The target was a bacterial DUF2442 domain-containing protein: MLNVSVKAAIHIKSHILEIEFSDGHKQIVDFAPFIFSDGHPDYEKYKSESGFLTFEIVDGNINWDDYTMIFPVEDLYKNHIR

The starting binder was a nanobody of 123 residues: QVQLVESGGGLVQAGGSLRLSCAASESISSLYAMGWFRQAPGPEREFVATIFIESGTTYYRNSVKGRFTISRDNAKNTVYLQMNNMKPEDTAVYYCAAQRLGDDGGFSGTYYWGQGTQVTVSS

In silico complex, binder last:
Amino acid sequence: MLNVSVKAAIHIKSHILEIEFSDGHKQIVDFAPFIFSDGHPDYEKYKSESGFLTFEIVDGNINWDDYTMIFPVEDLYKNHIR
Amino acid sequence: QVQLVESGGGLVQAGGSLRLSCAASESISSLYAMGWFRQAPGPEREFVATIFIESGTTYYRNSVKGRFTISRDNAKNTVYLQMNNMKPEDTAVYYCAAQRLGDDGGFSGTYYWGQGTQVTVSS
């Protein structure tokens, strides 16, 4: 595991965030493919921008609704959730 | 098509323990994530726990942290949910879920769901 954490996340547009990590690295991640993936009804509320933007930075990661949607920091850092 | 078969549900007294199993019909090493969701009468289905297969990273809903543990056995293509210190509010149908990413290298992934197993915690 990389020894970094998420420091901040800034909404760019739609379901795209610019994520800043504790080492100063920045990554642009598009979450739409996972949110609009077939077969996951628990992500329905995140299809709207307002639902998507309810995330919080908790314990060095981006956390939606008590871990309902969450990704390993390494995947965000490398942009491997596409 | 990945098939998921849950087992280990049943009746348990409050404070007791139960272990759920979810066997996959294919190698779990090809999956991105596996996890557990639960559905009680009335409330919406809620997340319980997930494990990301490659990294082994785990996450839990706050109400089960410290009581539930998700783990995997790659050789048996099985994911487990060990549930300790169970409470009546843990009563639900528990569903195993898995996510595969698409073969095209993109996000065209698919979610697979088991049939569910009933867990009942009596006071």
């Amino acid at each position: 595991m990389l020894n970094v954490s998420v420091k901040a996340a800034i909404h760019i547009k739609s379901h795209i965030l610019e994520i800043e990590f504790s080492d100063g690295h920045k990554q642009i991640v598009d979450f739409a493919p996972f949110i609009f993936s077939d077969g996951h009804p628990d992500y329905e509320k995140y299809k709207s921008e307002s639902g998507f933007l309810t995330f919080e930075i908790v314990d060095g990661n981006i956390n939606w609704d008590d871990y309902t949607m969450i990704f390993p920091v390494e995947d965000l850092y490398k942009n491997h959730i596409r | 098509q990945v098939q998921l078969v849950e087992s280990g549900g049943g009746l348990v007294q409050a404070g007791g323990s139960l272990r759920l199993s979810c066997a996959a019909s294919e190698s779990i090493s090809s999956l991105y994530a596996m996890g557990w969701f639960r559905q009680a009468p009335g409330p919406e289905r809620e997340f319980v726990a997930t494990i990301f297969i490659e990294s082994g990273t785990t996450y839990y809903r706050n109400s089960v942290k410290g009581r539930f543990t998700i783990s995997r056995d790659n050789a048996k293509n099985t994911v487990y949910l060990q549930m300790n210190n169970m409470k009546p509010e843990d009563t639900a149908v528990y569903y195993c879920a898995a996510q595969r990413l698409g073969d095209d290298g993109g996000f065209s992934g698919t979610y697979y769901w088991g049939q569910g197993t009933q867990v009942t915690v009596s006071s």

The site included the target's helical F34, a loop running from S37 to H40, a largely hydrophobic stretch from Y67 to P72, and the terminal R82. The nanobody's CDR3 lay against the F34 side and its CDR2 against Y67, I70 and P72, while its framework met target residues including H40, D42 and D66. Positions are numbered sequentially along each chain, without an antibody numbering scheme.

All structures and binding effects here were computed, and none has been tested experimentally. Each mutant was built on the best design so far, called the reference, and compared with it. Mutations always refer to the binder.

## F107W/G109D

Introduced into the starting binder, F107W/G109D was a large predicted setback for binding. Binder F107 had nestled against target P33, F34, I81 and R82, while G109 grazed target S37 and D38. The mutant could not be placed reliably. A bulkier ring may have fitted poorly, or the new aspartate may have been repelled by D38.

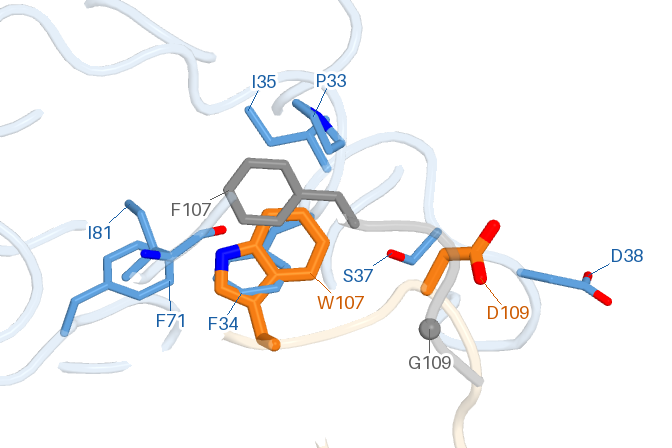
F107W/G109D overlaid on the earlier pose near target F34, D38 and I81, with old side chains in gray, new ones in orange and target residues in blue. Each close-up shows one of several predicted models, with close polar atoms joined by dashes; the text counts only contacts that most of the models share.

## L101V/G109N/T110P

Next came L101V/G109N/T110P, and the predicted call was reduced binding. Binder L101 had leaned on target F34, with G109 and T110 just brushing the target loop around D38. The shorter valine may have lost its reach to F34, but no dependable structure emerged to check this.

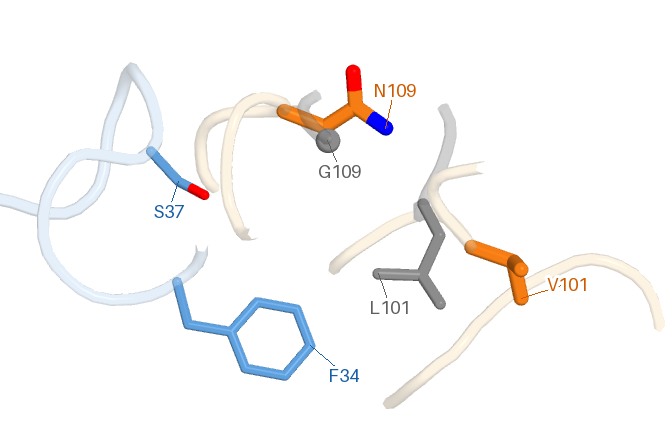
G109N and L101V laid onto the earlier pose, beside target F34 and S37.

## F107R/G109P/Y111L

Carrying F107R/G109P/Y111L, the modeled complex appeared less stable than the reference. The binder gave up the F107 ring beside target F34 and the Y111 ring against target G39 and H40, while proline restricted a flexible backbone position. Any of these could have mattered, and the binding geometry was unresolved.

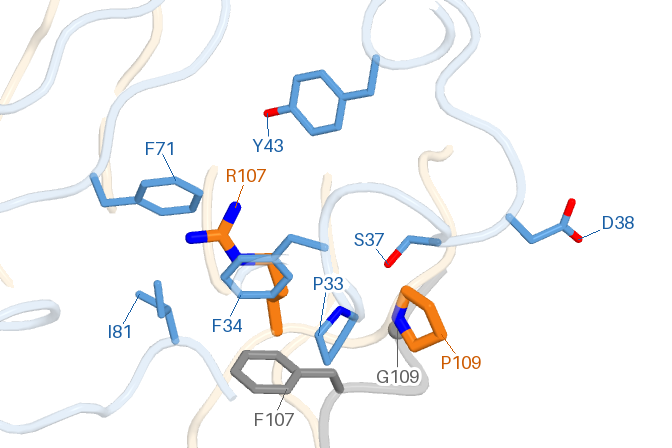
F107R and G109P superimposed on the earlier pose, with target P33, F34, S37 and D38.

## Q99Y

In this binder, Q99Y was a large predicted improvement, and the mutant became the reference. Glutamine at this CDR3 position had already touched target F34. Tyrosine kept that contact, extended it to target S37 and formed a hydrogen bond with the serine. A ring tipped with a hydroxyl plausibly suited a spot where an aromatic surface adjoined a small polar residue.

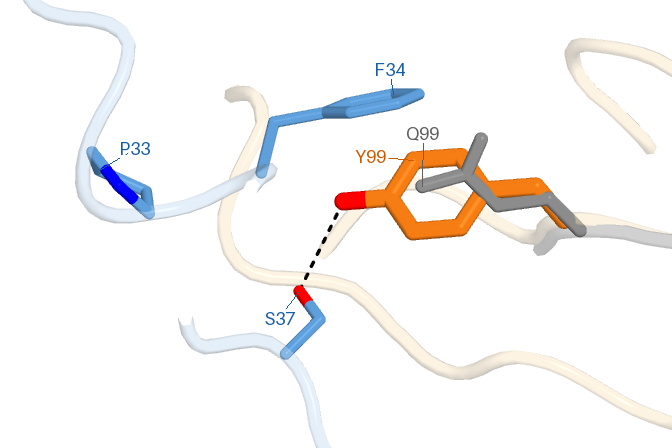
Q99Y with target P33, F34 and S37.

## G106T/G109S

For G106T/G109S, the prediction was weaker binding. Position 106 lost its faint touch on target R82, and position 109 traded a backbone hydrogen bond to target S37 for one to the backbone of D38. Binder D104 gained a salt bridge to R82, but F107 slipped off target P33. The new polar contacts apparently did not repay the cost of rearranging the loop.

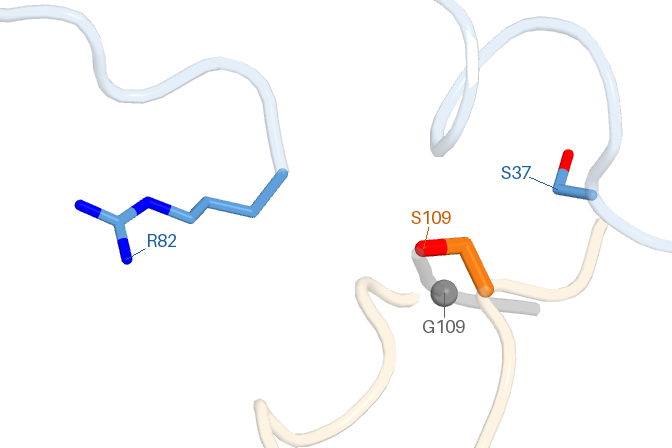
G109S with target S37 and R82.

## Y99Q/F107Y/Y111R

With Y99Q/F107Y/Y111R, the computed complex looked far less stable than the reference, and it had no clear geometry. Returning to glutamine undid the tyrosine's fit against target F34 and S37, which probably explained part of the drop. Arginine also replaced binder Y111, whose ring had by then spread across target F34, S37, G39, H40 and Y43.

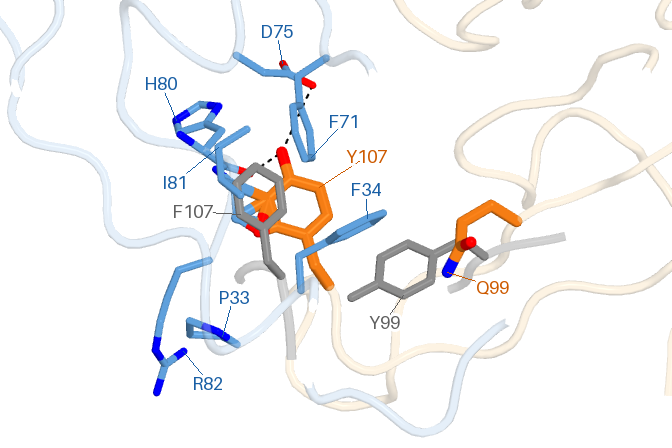
F107Y and Y99Q with target residues including F34, F71, I81 and R82.

## Y99L

On its own, Y99L was a major setback for predicted binding. Leucine kept the position hydrophobic but offered neither an aromatic face to target F34 nor a hydroxyl to S37. No trustworthy pose was found, though the result suggested that hydrophobicity alone was insufficient here.

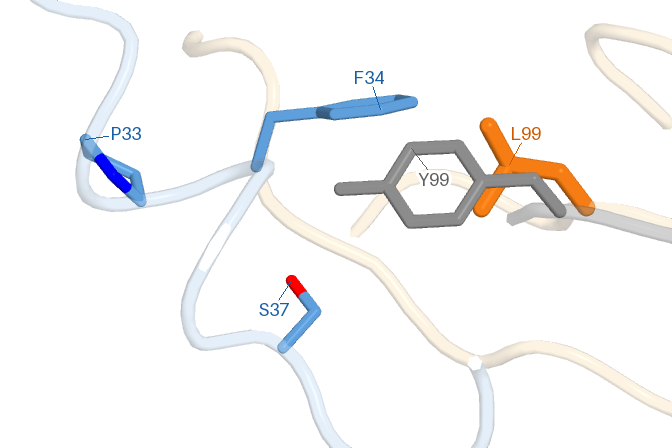
Y99L beside target P33, F34 and S37.

## G109K

The predicted call on G109K was sharply reduced binding. The glycine had used its backbone to hydrogen bond with target S37. A long, charged side chain may have prevented that close approach or changed the shape of CDR3, although the mutant's placement was too uncertain to tell.

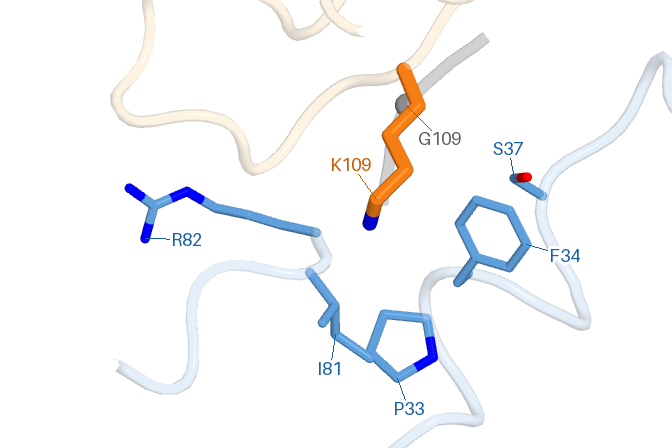
G109K with target F34, S37 and R82 among the residues shown.

## F52M/Y99D

Bearing F52M/Y99D, the complex was predicted to be much less stable than the reference. Binder F52, in CDR2, had rested on target P72, a familiar pairing of an aromatic ring with proline. Aspartate at 99 seemed a poor partner for the nonpolar target F34. With no reliable model and both changes made together, the cost of F52M remained unknown.

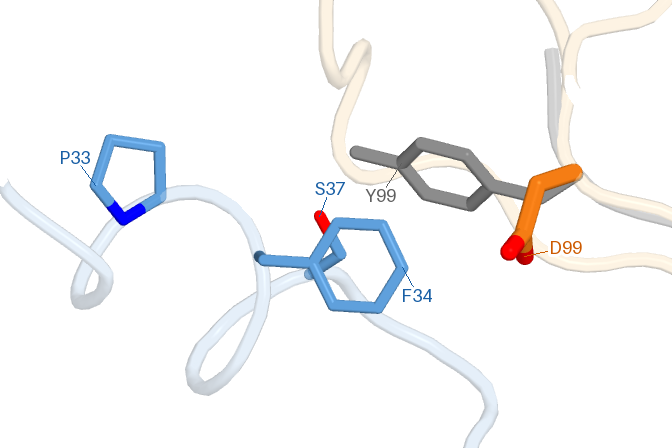
Y99D laid onto the earlier pose, near target P33, F34 and S37.

## F107Y/S108H

Added to the Q99Y binder, F107Y/S108H improved predicted binding, and both mutations were carried forward. F107 had contacted target P33, F34 and I81, yet Y107 made no lasting contact. Instead, H108 settled against target S37, which the old serine had only skimmed. Binder Y99 also moved its hydrogen bond from S37 to the backbone of target R82. The gain may have come from a reseated CDR3, and neither mutation could be credited alone.

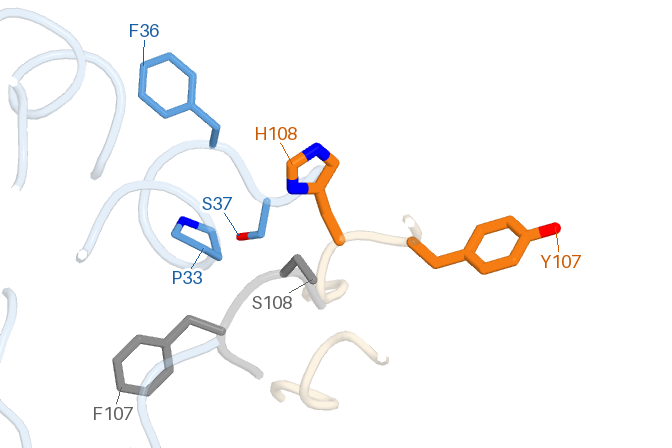
F107Y/S108H near target P33, F36 and S37, with the old binder laid onto the new pose.

## Y59F/G102L/Y111G

Y59F/G102L/Y111G came next, with a prediction of far weaker binding. The nanobody adopted a different pose. F59, in CDR2, still touched target Y67 and I70 but lacked tyrosine's hydrogen bond to N61. Position 102 exchanged a backbone hydrogen bond to target R82 for leucine contacts with F34 and Y43. Binder Y111 had covered those same residues, whereas G111 held on to nothing consistently.

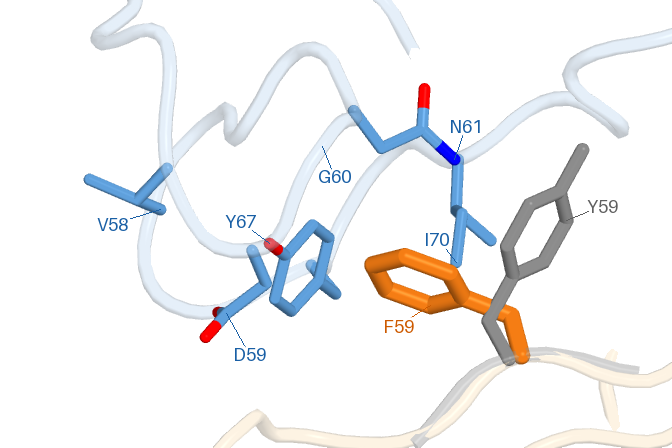
Y59F near target D59, N61, Y67 and I70, with the old binder superimposed on the new pose.

## Y59W/H108L

Carrying Y59W/H108L, the modeled complex appeared far less stable than the reference and had no convincing arrangement. Binder Y59 had lain along target Y67, I70 and F71 while hydrogen bonding to N61, a fit that the larger tryptophan may have been unable to copy. Leucine also replaced the histidine that had met target S37.

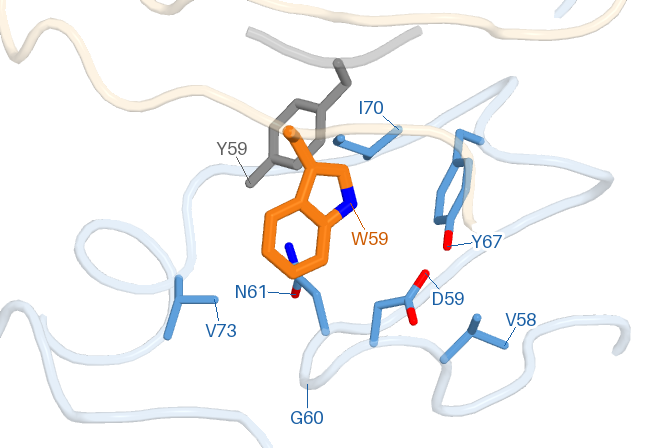
Y59W with target residues including N61, Y67 and I70.

## Y59R/G109V/Y111F

Introduced together, Y59R/G109V/Y111F dealt predicted binding a large setback. Arginine brought a charge to a position facing mostly hydrophobic residues. Binder G109 and Y111 had both paired with the backbone of target D38, which a branched valine could have disturbed, and phenylalanine lacked the hydroxyl for Y111's bond to target Y43. These remained guesses, since the pose was uncertain.

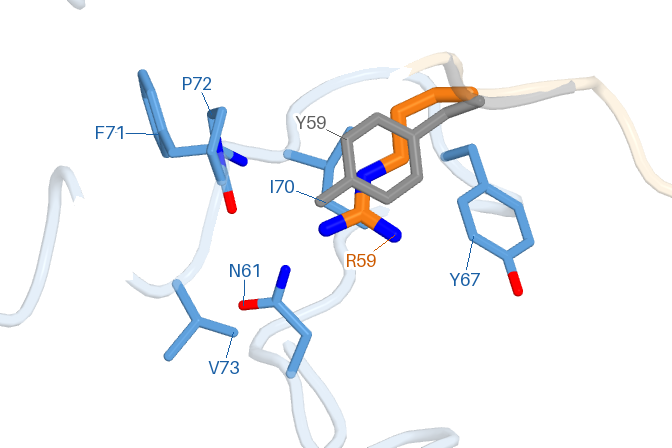
Y59R overlaid on the earlier pose, beside target N61, Y67, I70 and F71.

## E54S/G102D/Y111W

For E54S/G102D/Y111W, the predicted call was enhanced binding, making this mutant the new reference. W111 retained the contacts with target F34, G39, H40 and Y43 and the backbone pairing with D38, but not the hydrogen bond to Y43. Position 54 had no persistent contact before or after, and position 102 lost its bond to target R82.

Elsewhere, binder F52 reached target F71, Y59 bonded to that residue's backbone, and Y99 recovered its bond to target S37. The broader tryptophan may have helped the interface settle, but its effect was not isolated.

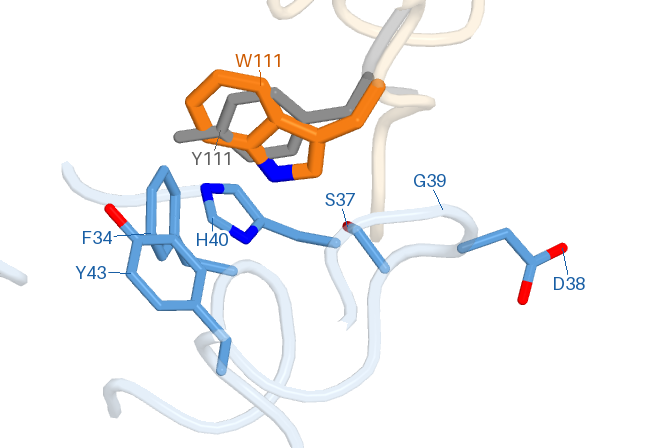
Y111W with target F34, S37, D38, G39, H40 and Y43.

## T57F/Y59L/Y99T

With T57F/Y59L/Y99T, the computed complex looked much less stable than the reference. Binder T57 had sat against target P72, where phenylalanine may have been too large. The tyrosines at 59 and 99, which had combined packing with hydrogen bonds, both gave way to shorter side chains. No credible pose emerged to show which change mattered most.

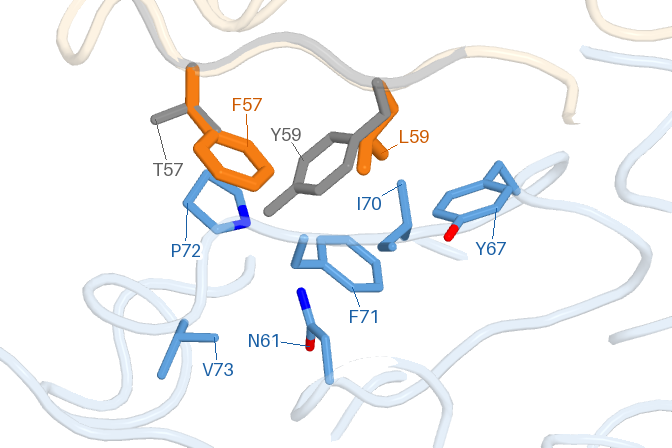
Y59L and T57F laid onto the earlier pose, with target N61, Y67, I70 and P72.

## Y99G

Made alone, Y99G was a severe setback for predicted binding. The tyrosine had packed against target F34, S37 and R82, hydrogen bonding to S37 and the R82 backbone. Glycine sustained none of this. Binder Y32 also lost its packing on target D75, as did L101 on R82, suggesting that Y99 had helped position its neighbors.

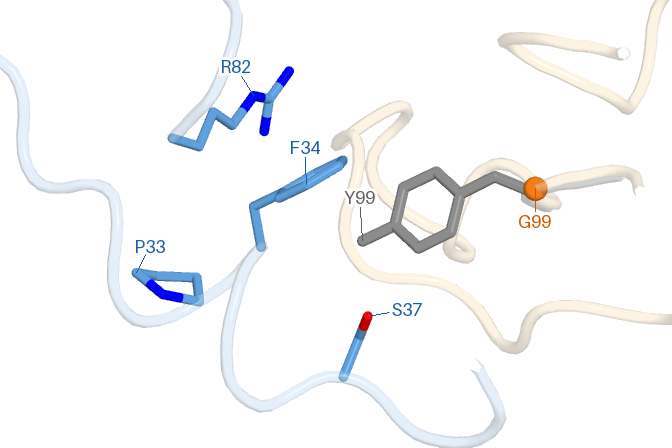
Y99G with target P33, F34, S37 and R82.

## G109L

The prediction for G109L was greatly reduced binding. The backbone hydrogen bond to target S37 disappeared, and leucine only grazed S37, D38 and R82. Over in CDR2, T57 came away from target P72 and Y59 from target F71. Extra bulk at 109 may therefore have shifted the nanobody enough to loosen another part of the interface.

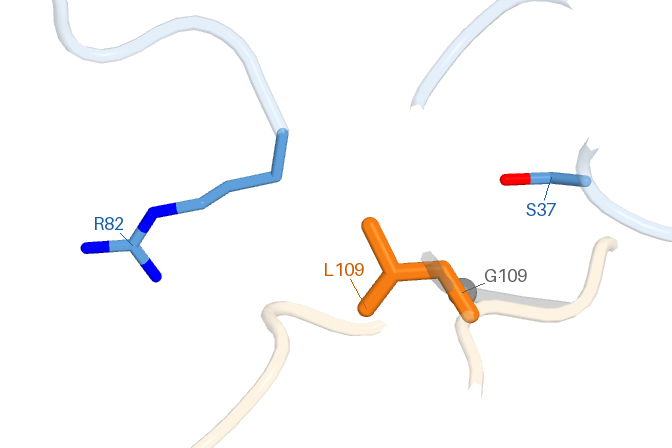
G109L beside target S37 and R82.

## Y59N/G106S/W111Y

Bearing Y59N/G106S/W111Y, the modeled complex appeared far less stable than the reference, with no well-defined pose. Binder G106 had scarcely touched target R82, and tyrosine at 111 had served in earlier references. That made the loss of the Y59 ring from target Y67, I70 and F71 a plausible cause, though this mutant could not establish it.

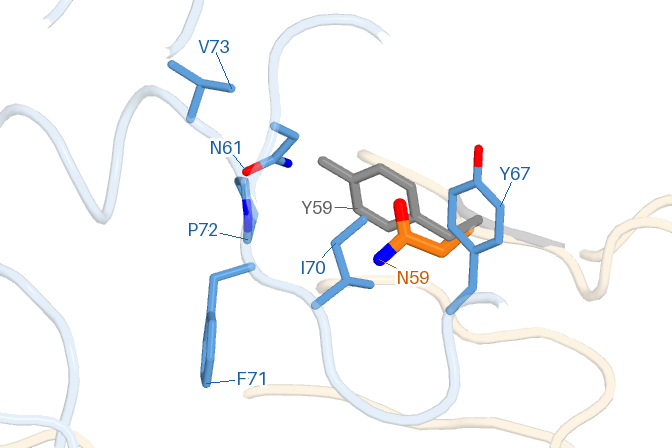
Y59N from the triple mutant, overlaid on the earlier pose near target N61, Y67, I70 and F71.

## Y59N

Introduced by itself, Y59N was also a large predicted setback, so it needed no help from the other two mutations. Asparagine can form hydrogen bonds, but it was probably too short to link target N61 with the F71 backbone, and it had no ring to lay on Y67 and I70. The mutant again could not be positioned with confidence.

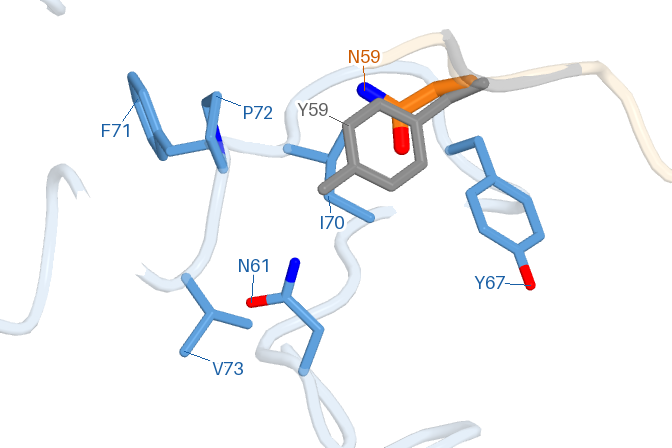
Y59N alone, overlaid on the earlier pose near target N61, Y67, I70 and F71.

## What the predictions favored

The best design carried E54S/Q99Y/G102D/F107Y/S108H/Y111W and was predicted to bind far better than the starting nanobody, through a confidently modeled interface.

Its sequence was: QVQLVESGGGLVQAGGSLRLSCAASESISSLYAMGWFRQAPGPEREFVATIFISSGTTYYRNSVKGRFTISRDNAKNTVYLQMNNMKPEDTAVYYCAAYRLDDDGGYHGTWYWGQGTQVTVSS

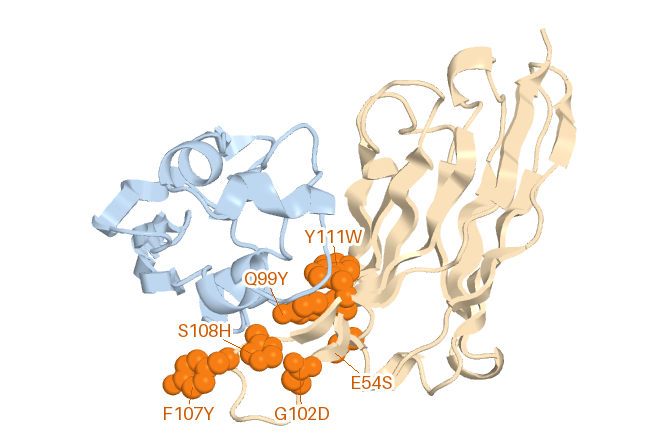
The whole final complex, with the target in pale blue, the binder in pale orange and side chains that differ from the start as orange spheres.

The predictions favored tyrosines that could pack and hydrogen bond at once. Binder Y99 did this among target F34, S37 and R82, where glutamine, leucine and glycine each fared far worse. Binder Y59 did it across target N61, Y67, I70 and F71. Every mutant that replaced it fell far behind, although only asparagine was tried alone.

Position 111 seemed to suit a large aromatic, tryptophan or tyrosine, lying over target F34, H40 and Y43. At 109 the predictions favored glycine, probably because it let the backbone approach target S37. Other changes in the final design were less informative, since S54, D102, Y107 and H108 arrived in combinations and were not among its steady contacts.

The rest of the interface was largely unexplored. Binder F52 and T57 covered target P72, Y32 bonded to target D75, and framework F37, F47 and W113 packed around target H40 and T68. Framework R45 and R61 formed salt bridges with target D42 and D66, respectively. On that foundation, the predictions favored keeping both tyrosines and a broad ring at 111, avoiding small, aliphatic or charged replacements at those positions, and adding no side chain at 109.